Researcher: The target is NrdH-redoxin from an Actinomycetes bacterium: MTAVTYYGAEWCSDCRRSKKLMDTLGVAYLEQNVEESAELAAKAEAIAGRKNIPVIVFEDGVHLVEPSDADLYAELKIRGLAT

The starting binder is a nanobody: QVQLVESGGSLVQPGGSLRLSCAASGRTDSIYSMGWFRQAPGKEREFVAAILLKTGKTNYADSAKGRFTLSRDNTKNTVYLQMNSLKPDDTAVYYCAAVGGRRRGGATESDIYWGQGTQVTVSS

Predicted starting complex, target first:
Amino acid sequence: MTAVTYYGAEWCSDCRRSKKLMDTLGVAYLEQNVEESAELAAKAEAIAGRKNIPVIVFEDGVHLVEPSDADLYAELKIRGLAT
Amino acid sequence: QVQLVESGGSLVQPGGSLRLSCAASGRTDSIYSMGWFRQAPGKEREFVAAILLKTGKTNYADSAKGRFTLSRDNTKNTVYLQMNSLKPDDTAVYYCAAVGGRRRGGATESDIYWGQGTQVTVSS
């Protein structure tokens, strides 16, 4: 559906930072709040291979785990997903 | 581990042309995209152009469209940025970036590699 799926939590400052960057860049993403279910938390962990969040997943299955703003910006721009 | 080496930066007059190149070495078989960013003094690093290596699909920043062309060497992990109709506003350090996938369990995690940069100065 969307090109980006974001797994995160509101208590997580790194998650909020990455979410704010995506909002600022006009990126369409599906937010998956891992606080809402153990299933979502398990999905994020399975993708990342570790418990760290946020996990940001692109349409081709490639993902980022706890990216810096610089790396997230670059990936989004390279993929043509950001304005 | 991937290393990127940029070259081709120079001083040119307004209206001139330059061709930047970026050669990737090391563990390059996992690289799926390469591109260019630039940073002018006192500004944030900004996107210029990128290419998806499997499909050849390119995208360009609005500031680059119609003047810059990104291409690749079919036999090497090298990309080129042809910059035409250069303006003083194009003055910046140009950084090559490569995005590679790293297998982690059954999934692919992105890694981004940056070059050291090459200076482009457009001035009379």

How does it sit?

Modeller: All structures and binding effects here are computed; no binder has been made or measured. Numbering is sequential along each chain, not by an antibody scheme.

CDR3 lies along a target strand, where binder Thr108 and Ser110 pair backbones with target His63. Binder Glu109 forms a salt bridge with target Arg50. The binder's framework residues Phe37, Phe47 and Trp114 cover a target helix carrying Tyr73, Ala74, Lys77 and Ile78, while its CDR1 Tyr32 hydrogen-bonds to target Glu75 and Arg79.

Researcher: With that as the baseline, should the binder mutation Thr108Tyr be considered a downgrade?

Modeller: Yes, a large predicted downgrade. Threonine rests against target Val62 while its backbone bonds to target His63. With tyrosine, the binder has no reliable placement. The ring may be too bulky for this strand pairing.

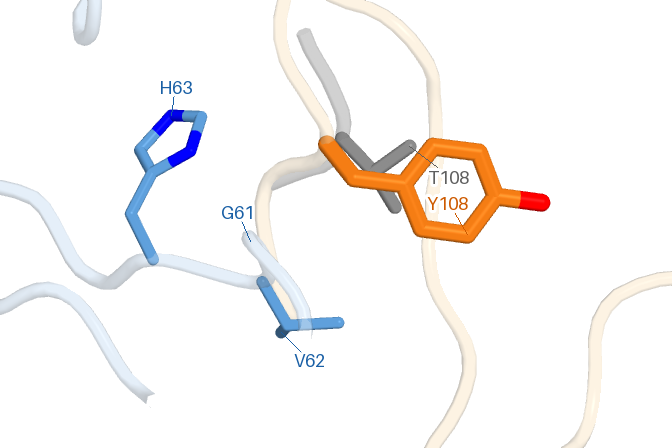
Thr108Tyr, with the old side chain gray, the new one orange, and target Gly61, Val62 and His63 blue. These views use one predicted model apiece and draw its polar contacts as dashes; the text counts only contacts that most of the models share.

Researcher: Is Thr108Leu expected to enhance or reduce affinity?

Modeller: It is expected to reduce it. Leucine keeps the contacts with target Val62 and His63, though binder Tyr32 loses its hydrogen bond to target Arg79. Perhaps the position prefers a compact, beta-branched residue, a shape that suits strands.

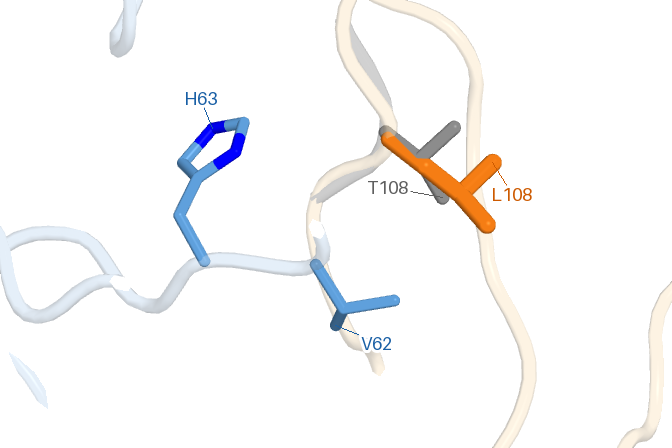
Thr108Leu beside target Val62 and His63.

Researcher: True or false: Arg104Trp, in CDR3, would boost affinity.

Modeller: False; predicted affinity goes down. Arginine lies against target Arg50 despite their shared positive charge, whereas tryptophan meets target Gly49. Relieving the repulsion apparently does not suffice, and the large ring may fit this loop poorly.

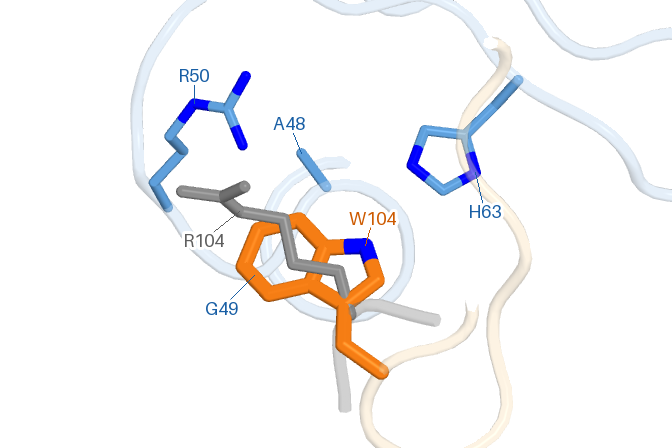
Arg104Trp with target Gly49 and Arg50.

Researcher: Does Arg104Pro give the target a stronger partner than the baseline?

Modeller: No, a weaker one is predicted. Proline gives up the contact with target Arg50 and finds no lasting replacement. Binder Arg102 now approaches that same arginine, so the like-charge pairing seems merely to move.

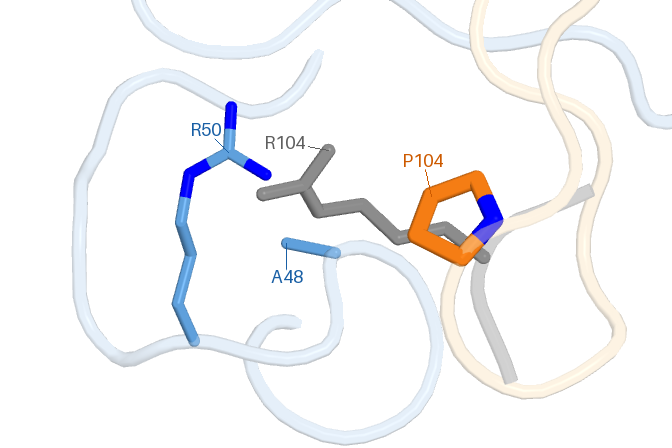
Arg104Pro with target Ala48 and Arg50.

Researcher: Could Asn59Trp, in CDR2, give the binder a tighter hold?

Modeller: No, the modelled hold is looser. Asparagine only grazes target Lys77, Ile78 and Gly80, and tryptophan settles against that glycine. Some contacts appear elsewhere, but binder Phe37 and Phe47 both leave target Ile78, a hydrophobic loss that may outweigh the gains.

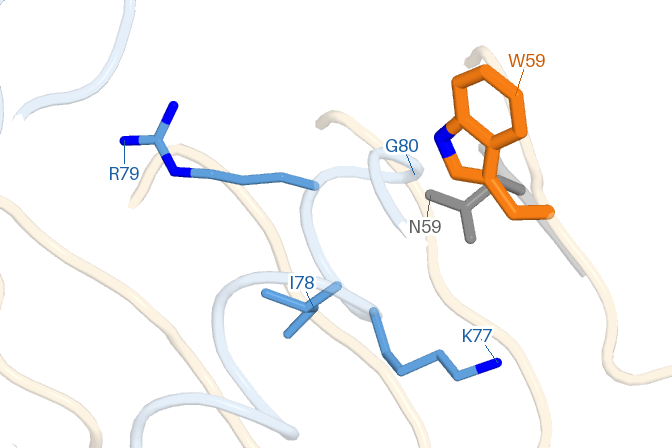
Asn59Trp near target Lys77, Ile78 and Gly80.

Researcher: Should Glu109Ile, in CDR3, count as a downgrade?

Modeller: Yes, the prediction is far worse. Glutamate pairs with target Arg50 and lies against target His63 and Val65; the isoleucine variant finds no dependable binding position. A hydrocarbon cannot replace the salt bridge, which probably anchors this loop.

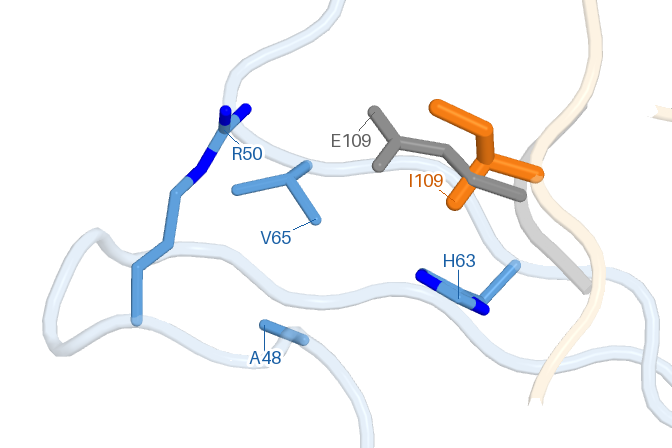
Glu109Ile with target Arg50, His63 and Val65.

Researcher: Would Leu52Arg, in CDR2, be affinity-enhancing or affinity-reducing?

Modeller: It is expected to be enhancing, and becomes the baseline. Leucine has no persistent target contact, and arginine just brushes target Arg79, itself positive. Binder Val99 gains packing against target Ile78, so the benefit may be indirect; the arginine's own contact does not explain it.

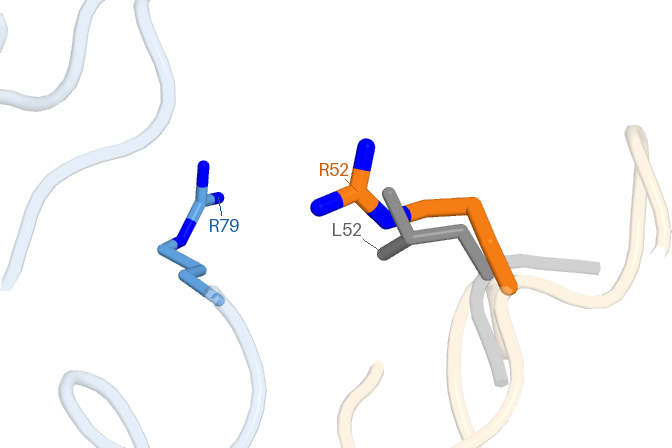
Leu52Arg near target Arg79.

Researcher: True or false: adding Asn59Asp would raise affinity.

Modeller: False; computed affinity falls sharply. In this baseline, asparagine hydrogen-bonds to the backbone of target Lys77. Aspartate cannot donate such a bond and only skims target Lys77 and Gly80, while binder Phe47 loses target Ile78. A negative charge probably sits badly among the carbonyls at a helix end.

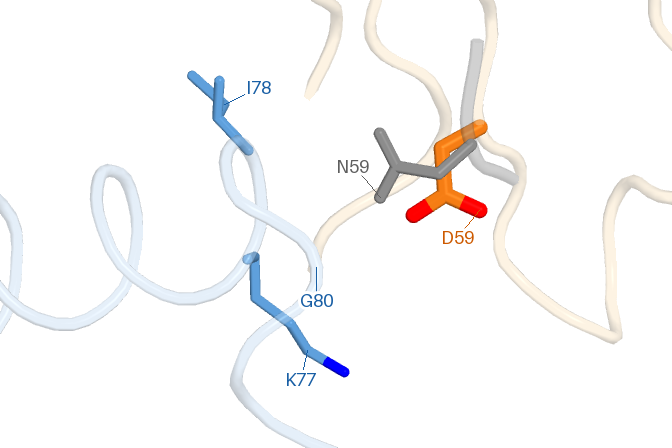
Asn59Asp with target Lys77, Ile78 and Gly80.

Researcher: Do Val99Ala, Ala107Ser and Thr108Val together, all in CDR3, make a stronger partner?

Modeller: Yes, a stronger one is predicted, and all three enter the baseline. Binder Ala99 retains little of valine's packing against target Ile78. Binder Ser107 hydrogen-bonds to target His63 and the backbone of target Gly61, where alanine makes only glancing contact with the target. Binder Val108, beta-branched like threonine, preserves the strand contacts.

Elsewhere, binder Gly106 gains a backbone bond with target Ala46 and packing on the framework-covered helix grows, though binder Tyr32 loses target Arg79 and binder Ser110 loses target Leu64. No single mutation can take the credit.

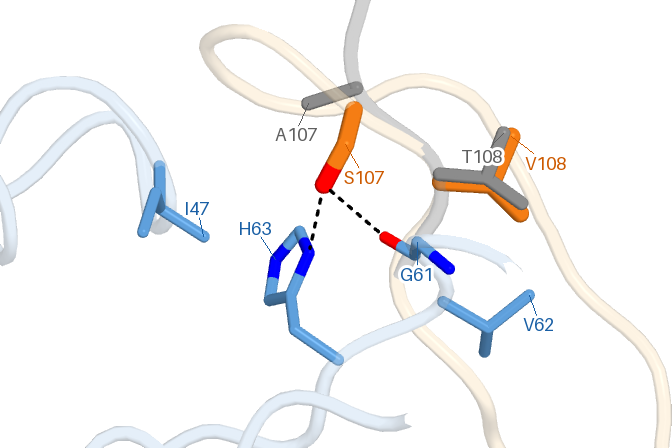
Thr108Val and Ala107Ser with target Ile47, Gly61, Val62 and His63.

Researcher: Could Tyr32Gln, in CDR1, tighten the hold?

Modeller: No, a looser hold is expected. Tyrosine sets its ring against target Val62 and hydrogen-bonds to target Glu75. Glutamine hardly reaches the target, and binder Asn59, Arg104 and Gly106 also lose contacts. The site seems to reward both tyrosine's ring and its polar tip.

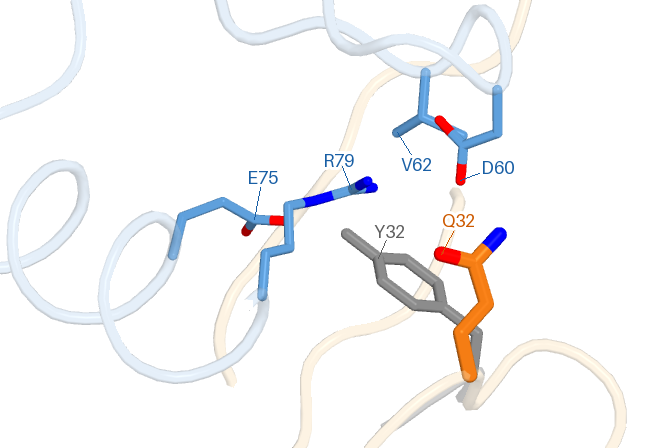
Tyr32Gln with target Val62, Glu75 and Arg79.

Researcher: Is the CDR3 variant Ile112Asn a downgrade from the baseline?

Modeller: Yes, a severe one in the predictions. Isoleucine lies against target Ala74 and Glu75. Asparagine trades that for a hydrogen bond to the backbone of target Asp71, which probably cannot repay the lost packing and the cost of taking an amide out of water.

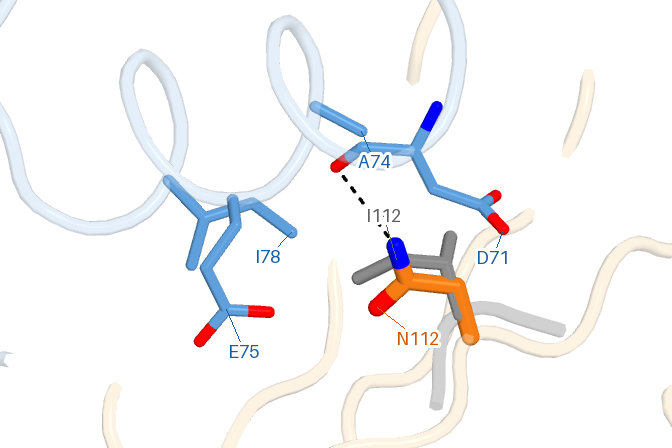
Ile112Asn beside target Asp71, Ala74 and Glu75.

Researcher: Should Ser107Gly enhance affinity or reduce it?

Modeller: It is expected to enhance it, and is carried forward. Serine's hydrogen bonds to target Gly61 and His63 disappear, leaving faint contact with target Ile47 and His63. The contacts do not explain the gain, though glycine may let the loop bend with less strain.

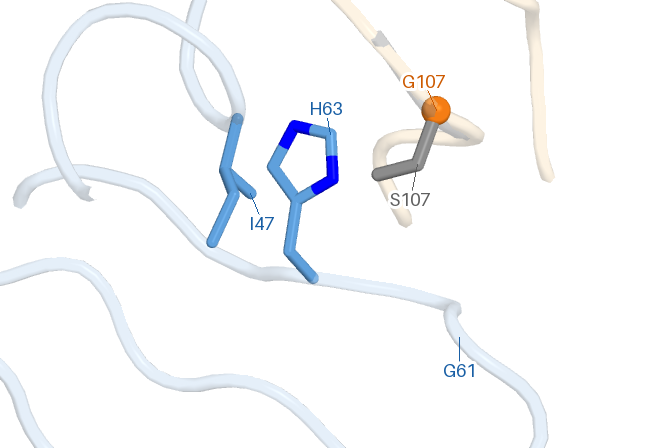
Ser107Gly with target Ile47, Gly61 and His63.

Researcher: True or false: Glu109Asp would boost affinity.

Modeller: False; modelled affinity drops. Aspartate keeps the salt bridge to target Arg50 and the packing against target His63, but no longer reaches target Val65. Binder Phe47 also loses its backbone bond to target Tyr73. Alongside the isoleucine result, this suggests that both charge and length matter.

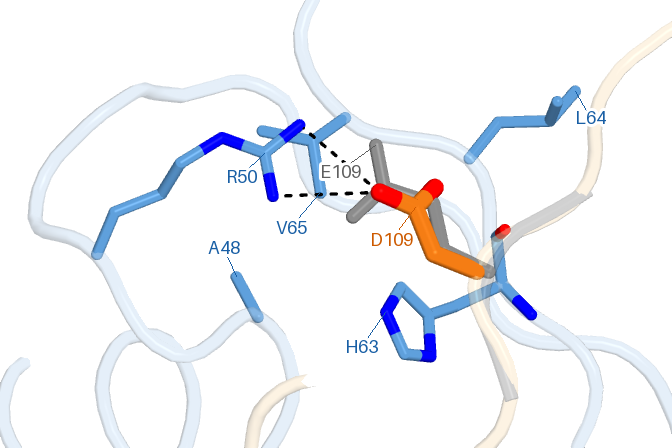
Glu109Asp with target Arg50, His63 and Val65.

Researcher: Does Ser33Gly, in CDR1, give the target a stronger partner?

Modeller: Yes, it is predicted to be stronger, and becomes the baseline. Both residues only graze target Ile78. Binder Ser110 regains target Leu64, while binder Phe37 and Asn59 lose contacts with target Ile78. These mixed changes offer no clear explanation.

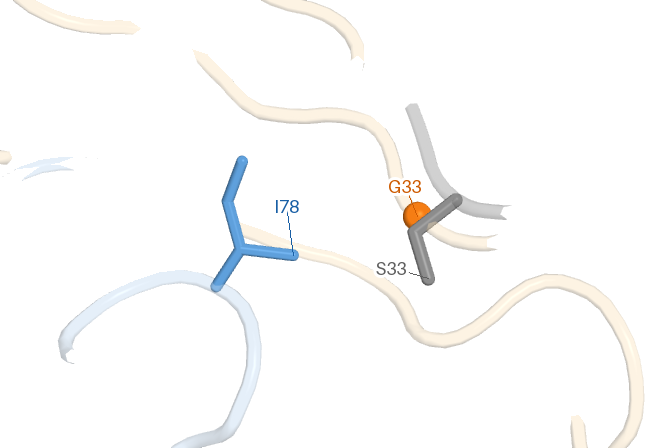
Ser33Gly near target Ile78.

Researcher: Could Arg104Val give a tighter hold?

Modeller: No, the computed hold stays similar, so arginine remains. Valine replaces the packing against target Arg50 with light touches around it, and binder Gly106 loses a backbone bond with target Ile47. Reduced repulsion may offset those losses, with valine fitting more easily than tryptophan or proline.

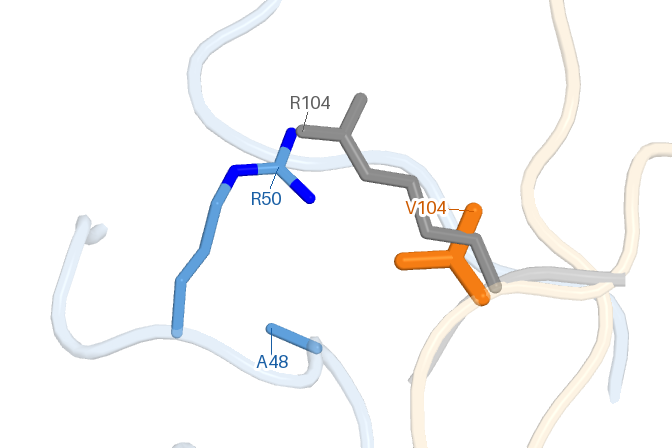
Arg104Val with target Ala48 and Arg50.

Researcher: Should Ala50Val, in CDR2, be considered a downgrade?

Modeller: No, it is essentially a lateral move in the predictions, and the baseline stands. Alanine contacts target Ile78, and valine reaches target Lys77 too. Binder Arg52 is no longer close to target Arg79, but binder Asn59 loses its bond to the backbone of target Lys77. The effects may cancel.

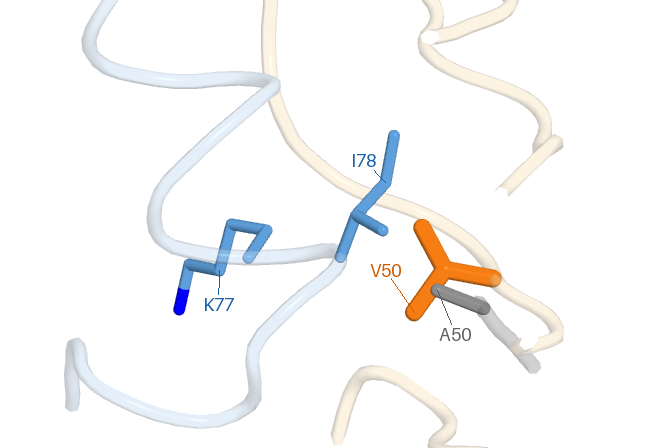
Ala50Val beside target Lys77 and Ile78.

Researcher: Which design is best overall?

Modeller: The one carrying Ser33Gly, Leu52Arg, Val99Ala, Ala107Gly and Thr108Val. It has a confidently modelled interface and is predicted to bind far better than the start: QVQLVESGGSLVQPGGSLRLSCAASGRTDSIYGMGWFRQAPGKEREFVAAIRLKTGKTNYADSAKGRFTLSRDNTKNTVYLQMNSLKPDDTAVYYCAAAGGRRRGGGVESDIYWGQGTQVTVSS

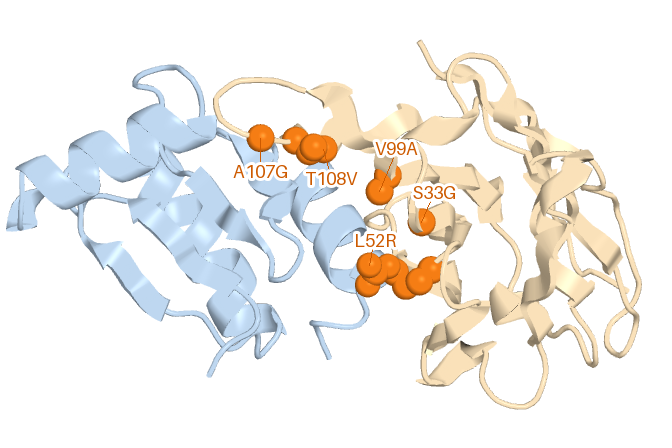
The final complex, with the target pale blue, the binder pale orange, and side chains that differ from the start as orange spheres.

Researcher: What does this target want from a binder?

Modeller: The predictions favor backbone pairing with target His63 through binder positions 108 and 110, with a small, beta-branched residue at 108. Between them they favor glutamate, which reaches both target Arg50 and Val65. Against the target helix, the binder uses hydrophobic Ile112 and the aromatic Phe37, Phe47 and Trp114, though no variant probes those three. Binder Tyr32 supplies a ring and a hydrogen bond, and binder Asn59 a neutral donor for the helix end.

They also favor glycine over serine at binder positions 33 and 107, and arginine over leucine at 52, for uncertain reasons. Valine is tolerated at 50 and 104. The binder changes to avoid are tyrosine or leucine at 108, a shorter or uncharged residue at 109, tryptophan or proline at 104, tryptophan or aspartate at 59, and trading the packing at 32 or 112 for a polar amide.